The antibody in this study covered a mostly helical, highly charged surface and its neighbouring loops on a Strongylidae SXP/RAL-2 family protein containing an Ani s 5-like cation-binding domain. All structures and outcomes were computed, and none was confirmed by experiment.

Target, possibly one domain of the protein: MRAFIFATLLVALCYADDSSLFIDELEELVPSMQDKNELEGLEEDETMIRYDKKKKLDEILARQSEDIKKAYAMQVEREKLKHRENFEKKMVKATNPAVKEYLQQIEAINNDLSISEQSAKEKIKNVGLTTFPQV

Starting antibody Fv: VH: EVQLVESGGGLVQPGGSLRLSCAASGFTIYEYGIHWVRQAPGKGLEWVAYIDPKYDYKSYADSVKGRFTISADTSKNTAYLQMNSLRAEDTAVYYCARDLGTKSKYQSFAYWGQGTLVTVSS VL: DIQMTQSPSSLSASVGDRVTITCRASQSIRKYLAWYQQKPGKAPKLLIYSASSLQSGVPSRFSGSGSGTDFTLTISSLQPEDFATYYCQQLWGAPYTFGQGTKVEIK

Folding the sequences together gives this model.
């Protein structure tokens, strides 16, 4: 019981701050300080719905050069592949069905565009409490 | 030329249903979001619903959640607003609108339809 | 939900007057604000996007300013065709709420 709670909290911390929007990847590529500051503001905001962040990110991307768009697309694909590989390794490694279900629910929350980062953190906390009730 | 044309408005009794259509031309709705905005007689503008077919994303105002369903048929380049369990307070002119879209540096509603009147009356 | 409050609700002005309309958001929306003009029986027309950017085809007497929670639409010299109702809208996130409107009438 204590091992499940500790392992659940550790996994939640690993996933709670992850975002599939790839804002940092664009921030590193754009030349304009105005664009860098806007992207940093989007990344730091925990109350904006992820869809709205994505839409604003795409507007910034649309005004970039073709070289930056291409570099961003390549970086994003590499990060998606890395994430997929890491998730599959965790799923194979998880022998407990409750841990497998927990990892799948966290993945779904991390990909949900209809929520904010603040809401995602609360949902992840509640999934942990529901999946691994008190001992 | 970018155009949006609403249709499907009319007179309906409370508890009834209507489906509004927003036919788009001059752009593809897959690349742009479509909003529904309504205006009750003599009142201000109220945002109702939004669909982005590219991200499979929908959102609704609280006043219509559970009663209205937004959808899109990209093959017909048409968005729809299914309105169920209609109430007197749903009486309004309903507009569909597109923002400046994927080429836009900014979200805003630059293109609007002419509006279609929905009257919910006993 | 983000509440958008316009002030004033209505005003009377003469041709040539400088007109100022304000819009306040209940939380920061940074620059994600649009201004619209609406005439009776017509769909709204976009004037200003991103708080201060003038939409193509809109006369330069229209200007927008502000960031965060407080925004202003200014008409530097009111023309006869500017008598209409004006709305602000936040585009920070859904629900994409409008202000209640400001009616500008002939004095």
């Amino acid at each position: 019981m204590r091992a499940f709670i500790f392992a659940t909290l550790l996994v939640a911390l690993c996933y709670a701050d992850d975002s599939s929007l790839f804002i940092d990847e664009l921030e590193e590529l754009v030349p304009s300080m105005q664009d860098k500051n806007e992207l940093e503001g989007l990344e730091e905001d925990e109350t904006m719905i992820r869809y709205d962040k994505k839409k604003k990110l795409d507007e910034i991307l649309a005004r970039q050069s073709e070289d930056i768009k291409k570099a961003y697309a390549m970086q994003v694909e590499r990060e998606k592949l890395k994430h997929r590989e890491n998730f599959e390794k965790k799923m194979v490694k998880a022998t407990n069905p409750a841990v497998k279900e927990y990892l799948q629910q966290i993945e779904a929350i991390n990909n949900d565009l209809s929520i904010s980062e603040q809401s995602a953190k609360e949902k992840i906390k509640n999934v942990g409490l529901t999946t691994f009730p008190q001992v | 030329e970018v155009q949006l044309v609403e249709s499907g408005g009319g007179l309906v009794q409370p508890g009834g249903s209507l489906r509004l259509s927003c036919a788009a031309s001059g752009f593809t709705i897959y690349e742009y979001g479509i909003h529904w905005v309504r205006q009750a007689p003599g009142k201000g503008l109220e945002w109702v619903a939004y669909i982005d077919p590219k991200y499979d994303y929908k959102s609704y105002a609280d006043s219509v959640k559970g009663r209205f369903t937004i959808s899109a048929d990209t093959s017909k380049n048409t968005a729809y607003l299914q309105m169920n369990s209609l109430r007197a307070e749903d009486t309004a002119v309903y507009y569909c609108a597109r923002d400046l879209g994927t080429k836009s540096k900014y979200q805003s509603f630059a293109y609007w339809g002419q509006g279609t009147l929905v009257t919910v009356s006993s | 939900d983000i509440q958008m409050t316009q002030s004033p609700s209505s005003l009377s002005a003469s041709v040539g007057d400088r007109v100022t309309i304000t819009c306040r958001a209940s939380q920061s929306i940074r620059k994600y604000l649009a201004w619209y003009q609406q005439k009776p029986g017509k769909a709204p027309k976009l004037l200003i996007y991103s708080a201060s950017s003038l939409q193509s085809g809109v006369p330069s007497r229209f200007s927008g300013s502000g960031s965060g929670t407080d925004f202003t639409l200014t008409i530097s010299s009111l023309q006869p065709e500017d008598f209409a109702t004006y709305y602000c809208q936040q585009l920070w996130g859904a629900p994409y709420t409008f202000g209640q409107g400001t009616k500008v009438e002939i004095k």

Numbering is sequential along each chain shown. Antibody residues are marked HC (heavy chain) or LC (light chain), and unmarked residues belong to the target.

At the start, HC Tyr50, HC Asp52, HC Tyr55 and HC Tyr57 gathered around Tyr51, while HC Asp99 formed a salt bridge with Lys55. The LC reached Glu38, Asp45, Met48, Asp52 and Lys56. Each design was built on the running best and compared with it.

## Design 1

HC Y55R/Y57K was predicted to impair binding severely. Both tyrosines had rested against Tyr51, and HC Tyr55 had also hydrogen-bonded to Asp58. Exchanging the rings for flexible, positive side chains may have dismantled that packing, but no reliable pose emerged to show this.

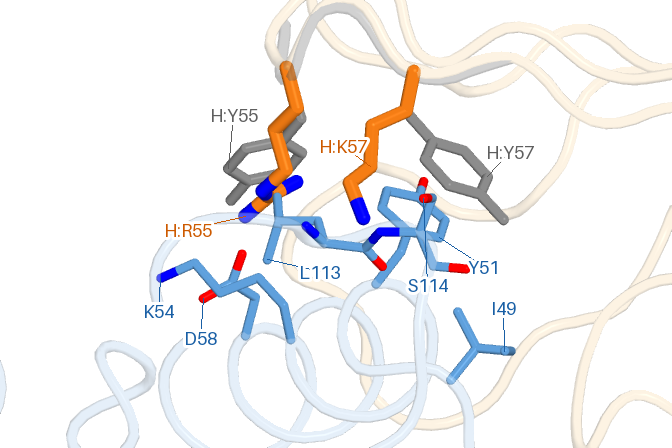
HC Y55R/Y57K is overlaid on the earlier pose near Tyr51, Asp58 and Leu113, with old side chains gray, new ones orange and target residues blue. Only one of the repeated predictions is pictured each time, with dashes for its possible hydrogen bonds; some don't hold up in repeat predictions, and the text doesn't count them.

## Design 2

The calculation strongly disfavored HC D52V/LC R30N. HC Asp52 had hydrogen-bonded to Tyr51, which a valine side chain cannot do, whereas LC Arg30 had only grazed the target. The HC replacement was therefore the likelier cause, though it was not tested alone and the variant could not be placed with confidence.

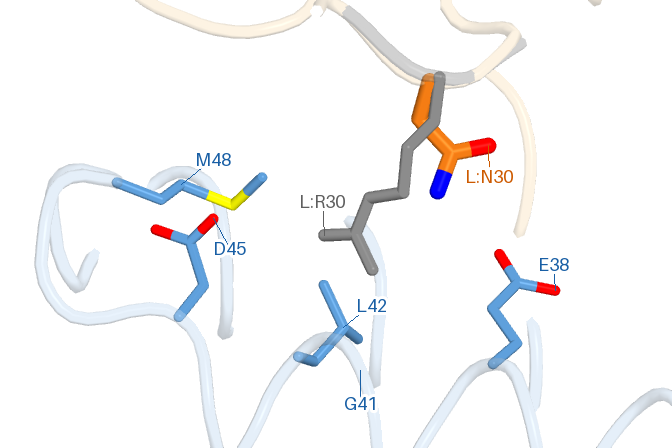
LC R30N is overlaid on the earlier pose near Glu38, Gly41 and Asp45.

## Design 3

LC A94L was predicted to improve binding greatly and became the running best. The alanine in CDR-L3 had scarcely reached Asp52. Leucine lay against Tyr51, and its backbone hydrogen-bonded to Asp52, suggesting that the larger hydrophobic group filled unused space beside the ring. Elsewhere, new packing appeared against Leu113, Asp58 and Lys56, and the gains evidently outweighed the loss of polar contacts with Glu38 and a backbone bond to Lys56.

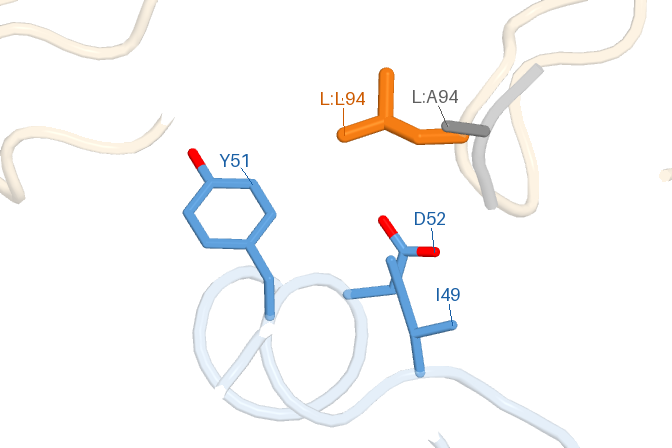
LC A94L is shown with Ile49, Tyr51 and Asp52.

## Design 4

LC W92Y/G93N was favored by the calculation and carried forward. The tryptophan had leaned on Met48 and Lys56, while the glycine had made little contact. LC Tyr92 kept the Met48 packing and added hydrogen bonds to Asp45, Thr47 and the Met48 backbone. LC Asn93 bonded to the backbone of Thr47 and Ile49.

Loops often expose backbone groups that a helix would pair internally, which may be why polar side chains suited this patch. The credit could not be divided between the replacements.

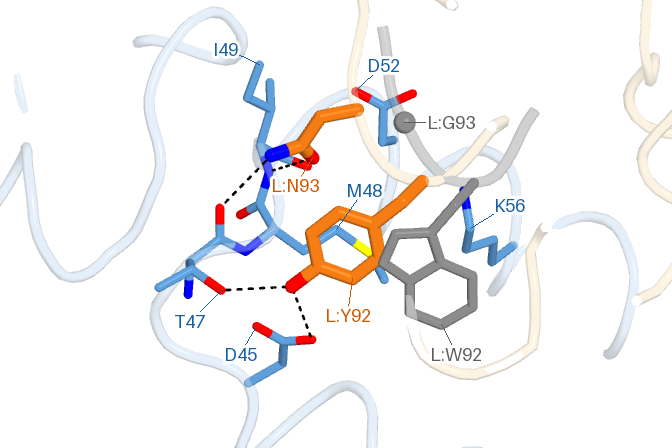
LC W92Y/G93N is shown with Asp45, Thr47, Met48 and Ile49.

## Design 5

HC Y55V/LC Y32F was predicted to improve binding, and both replacements were kept. HC Val55 gave up the tyrosine's contacts with Lys54 and Asp58 and merely brushed Tyr51. LC Phe32 preserved the packing against Met48 and Lys56, and LC Tyr96 gained a hydrogen bond to Lys55. These contacts did not clearly explain the gain. HC Tyr55 was apparently dispensable here, however, which pointed to HC position 57 or the added charge as the trouble in design 1.

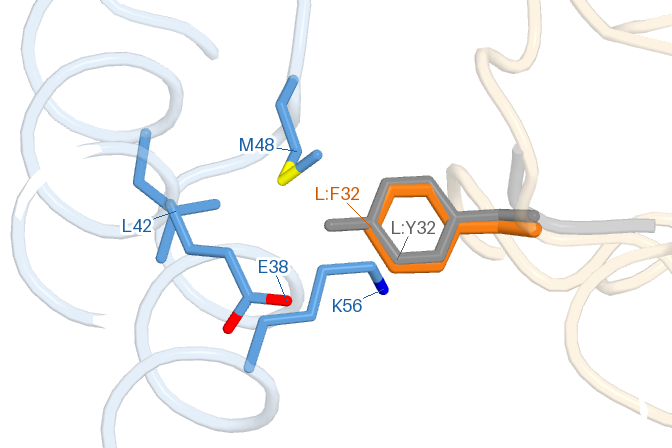
LC Y32F is shown with Glu38, Met48 and Lys56.

## Design 6

HC Y57I/T102S was heavily disfavored by the calculation. HC Tyr57 had nestled against Tyr51, Leu113 and Ser114, and HC Thr102 against Asp58. The antibody now shifted, bringing HC Ile57 to Leu29 and Ile68 and the HC Ser102 backbone to Lys36. These new contacts probably reflected a lost hold on the original site.

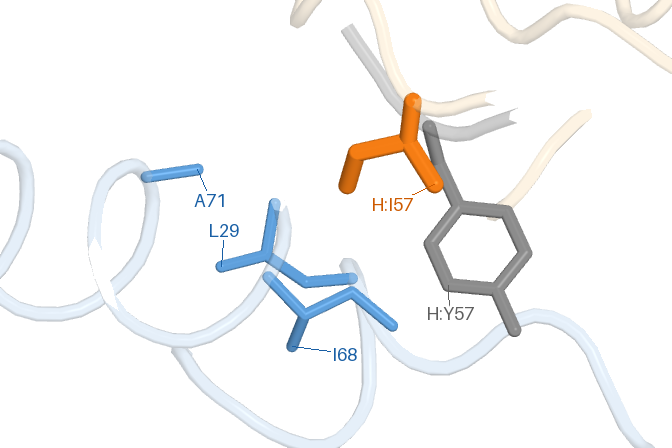
HC Y57I is shown near Leu29, Ile68 and Ala71, with the old binder overlaid on the new pose.

## Design 7

With HC Y57N/G101Y, predicted binding was greatly impaired. Asparagine removed the ring that had spanned Tyr51, Leu113 and Ser114, while tyrosine added bulk at a CDR-H3 glycine with no consistent target contact. Either could have been harmful, and the pose was too uncertain to interpret.

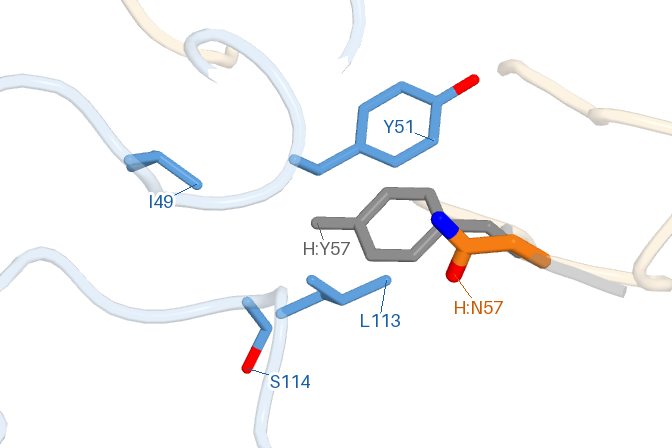
HC Y57N is overlaid on the earlier pose near Tyr51, Leu113 and Ser114.

## Design 8

The calculation favored HC Y106M/LC F32W, making it the running best. HC Met106 settled against Glu59, which the tyrosine had only skimmed, and LC Trp32 retained the contacts with Met48 and Lys56. Glutamate and lysine have hydrocarbon stretches beneath their charged tips, so a flexible methionine or a broader ring may have covered these better.

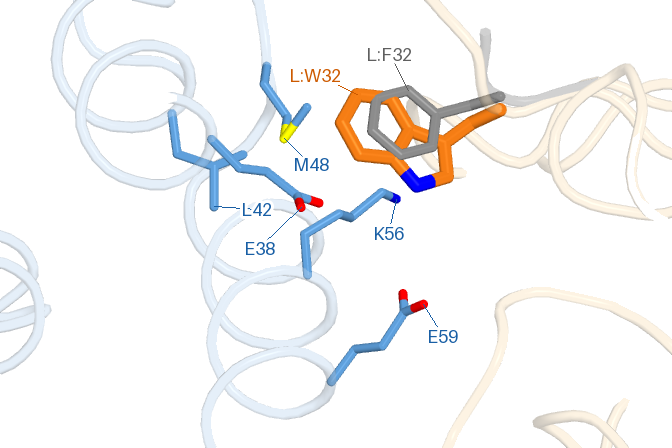
LC F32W is shown with Leu42, Met48 and Lys56.

## Design 9

HC Q107Y/LC Y92S was predicted to impair binding sharply. HC Gln107 had hydrogen-bonded to the Lys55 backbone and lain along Lys55 and Lys56, while LC Tyr92 had engaged Asp45, Thr47 and Met48. Serine was probably too short to reach across that loop, and tyrosine may have been too bulky for the glutamine's place. No dependable pose was available to check either idea.

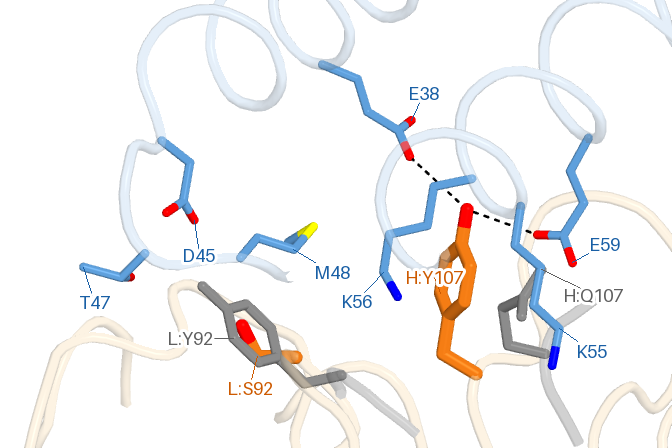
HC Q107Y/LC Y92S is shown with Asp45, Thr47, Met48, Lys55 and Lys56.

## Design 10

HC D99Y/LC Y92F was strongly disfavored by the calculation. It removed both the charge that had paired with Lys55 and the hydroxyl available to the Asp45 and Thr47 loop. The resulting pose was uncertain, but either polar loss could plausibly have been costly.

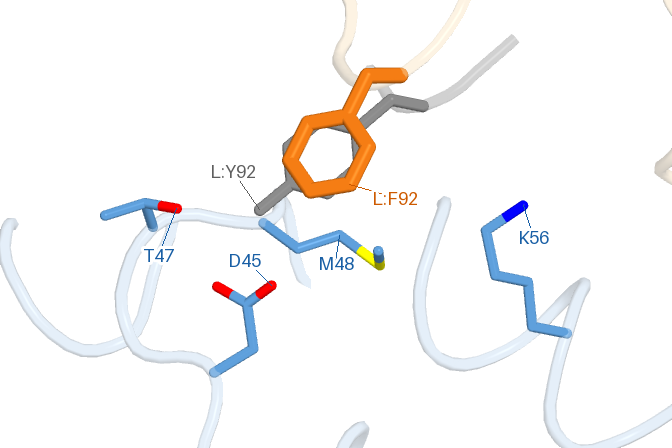
LC Y92F is shown with Asp45, Thr47, Met48 and Lys56.

## Design 11

For HC Y50K/D52Y, the prediction was a large impairment of binding. Both original residues had touched and hydrogen-bonded to Tyr51. Replacing a ring with a positive charge, and a small acid with a ring, probably spoiled that fit, although the variant had no trustworthy placement.

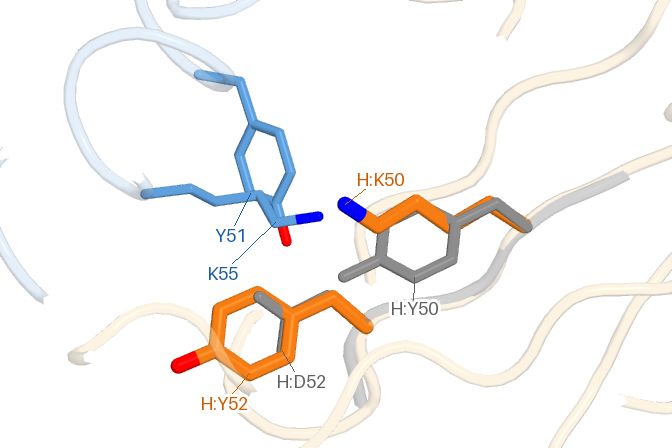
HC Y50K/D52Y is overlaid on the earlier pose near Tyr51 and Lys55.

## Design 12

LC L94Y was predicted to impair binding severely. Tyrosine kept the leucine's contacts, added packing against Asp52 and hydrogen-bonded to Lys55. Meanwhile, LC Tyr96 lost its own bond to Lys55, LC Tyr92 its backbone bond to Lys56, and HC Tyr57 its contact with Leu113. The ring seemed to gain contacts at its neighbours' expense. Together with design 3, this suggested a space that alanine underfilled and tyrosine overfilled.

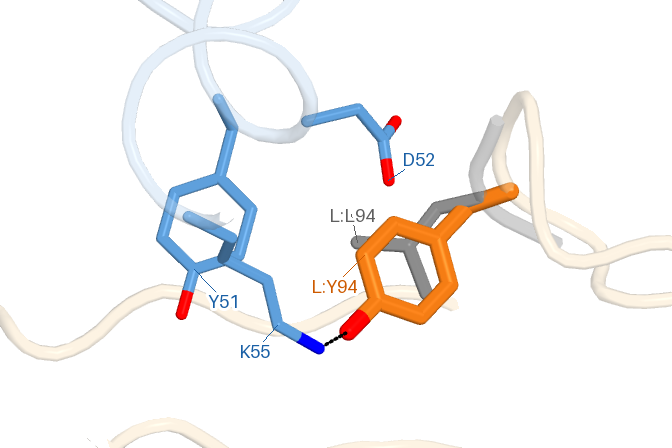
LC L94Y is shown with Tyr51, Asp52 and Lys55.

## Design 13

The calculation disfavored HC V55A/LC Y96H. HC position 55 stayed at the fringe of Tyr51. LC His96 kept the hydrogen bond to Asp52 but lost the packing there and the bond to Lys55, and the LC Tyr92 backbone released Lys56. Histidine's shorter reach was the more apparent explanation, though it was not isolated.

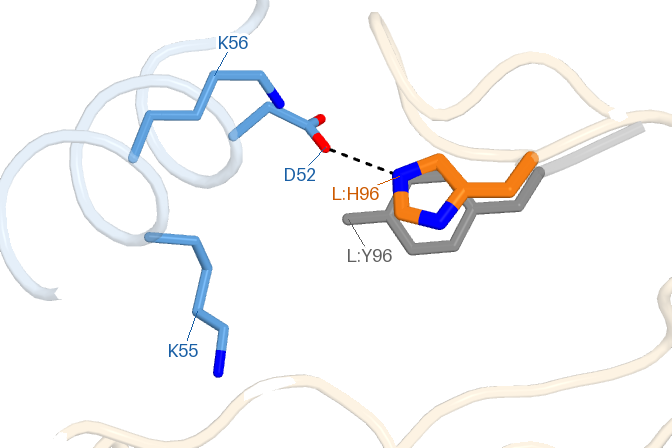
LC Y96H is shown with Asp52, Lys55 and Lys56.

## Design 14

HC D99S/M106Q greatly impaired predicted binding. The replacements removed the acid paired with Lys55 and the methionine resting on Glu59, leaving no convincing pose. As in design 10, losing HC Asp99 accompanied a large setback, which suggested that the salt bridge mattered, although another replacement was present each time.

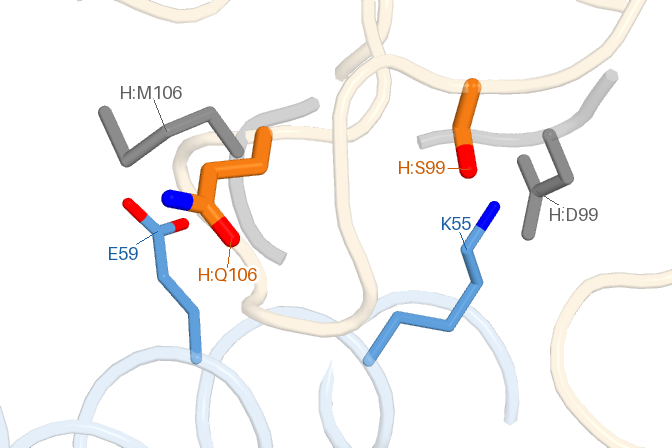
HC D99S/M106Q is overlaid on the earlier pose near Lys55 and Glu59.

## Design 15

HC Y50V/LC Y96R was heavily disfavored by the calculation. HC Val50 hardly reached Tyr51, where the tyrosine had packed and hydrogen-bonded. LC Arg96 traded the tyrosine's contacts with Asp52 and Lys55 for a salt bridge to Asp52, and Lys55 switched partners from HC Asp99 to HC Asp52. The new charge pairs apparently could not compensate for the lost contacts, perhaps because burying charges means stripping away their water.

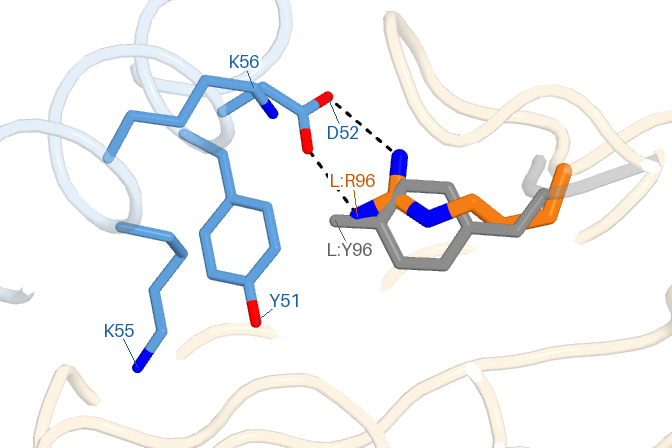
LC Y96R is shown with Tyr51, Asp52 and Lys55.

## Design 16

HC Y57F/LC R30N was predicted to impair binding. Phenylalanine preserved the packing against Tyr51, Leu113 and Ser114. LC Arg30, peripheral at the start, had by now acquired a salt bridge to Asp45 and a hydrogen bond to the Gly41 backbone, and asparagine kept neither. Other LC contacts with Met48, Lys55 and Lys56 also disappeared. This pattern implicated the LC replacement without excluding a role for the missing HC hydroxyl.

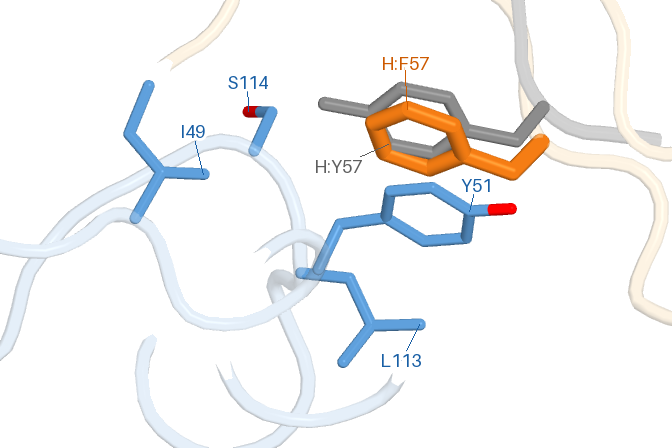
HC Y57F is shown with Tyr51, Leu113 and Ser114.

## Design 17

The calculation strongly disfavored HC Y57V/LC N93A. Valine lacked the broad ring that had met Tyr51, Leu113 and Ser114, and alanine lacked the amide that had bonded to the Thr47 and Ile49 backbone. Both losses may have contributed, but the new contacts could not be reliably modelled.

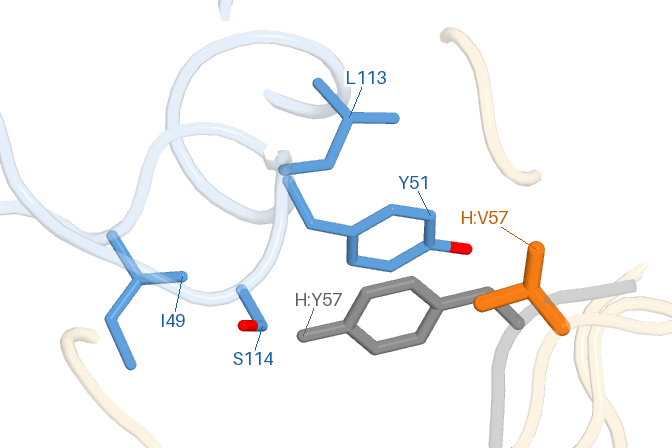
HC Y57V is overlaid on the earlier pose near Ile49, Tyr51, Leu113 and Ser114.

## The final design and its lessons

Design 8 was the overall best, with predicted binding greatly improved over the start. It carried HC Y55V/Y106M and LC Y32W/W92Y/G93N/A94L, and its interface was modelled with confidence.

Final antibody Fv: VH: EVQLVESGGGLVQPGGSLRLSCAASGFTIYEYGIHWVRQAPGKGLEWVAYIDPKVDYKSYADSVKGRFTISADTSKNTAYLQMNSLRAEDTAVYYCARDLGTKSKMQSFAYWGQGTLVTVSS VL: DIQMTQSPSSLSASVGDRVTITCRASQSIRKWLAWYQQKPGKAPKLLIYSASSLQSGVPSRFSGSGSGTDFTLTISSLQPEDFATYYCQQLYNLPYTFGQGTKVEIK

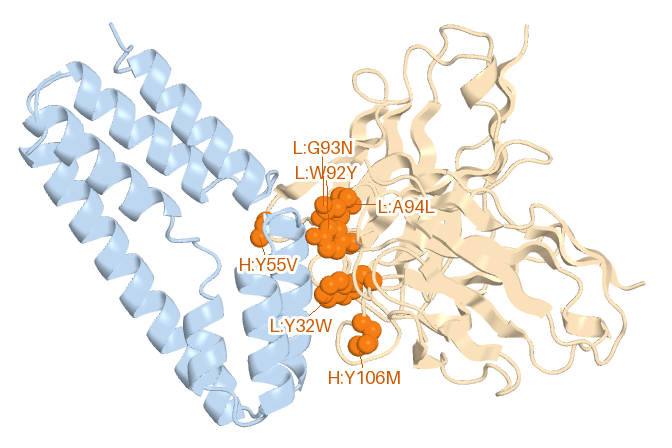
The whole final complex is shown with the target pale blue, the binder pale orange and side chains that differ from the start as orange spheres.

The predictions favored a binder that enclosed Tyr51 with aromatic rings at HC positions 50 and 57, a small hydrogen-bonding partner in HC Asp52, and a medium-sized hydrophobic side chain in LC Leu94. Only the last preference was established by single replacements, so the others remained inferences from paired ones.

Along the charged helix, they favored HC Asp99 opposite Lys55, LC Tyr96 linking Asp52 and Lys55, and HC Gln107 reaching the backbone, with HC Met106 against Glu59 and LC Trp32 over Lys56 and nearby Met48. Around the loop from Asp45 to Ile49, they favored the hydroxyl-bearing ring of LC Tyr92, the amide of LC Asn93 and the positive charge of LC Arg30.

By the same predictions, the changes to avoid were nonaromatic residues at HC positions 50 and 57, removal of the acids at HC positions 52 and 99, a ring as large as tyrosine at LC position 94, and the loss of hydrogen-bonding reach at LC positions 30, 92, 93 and 96.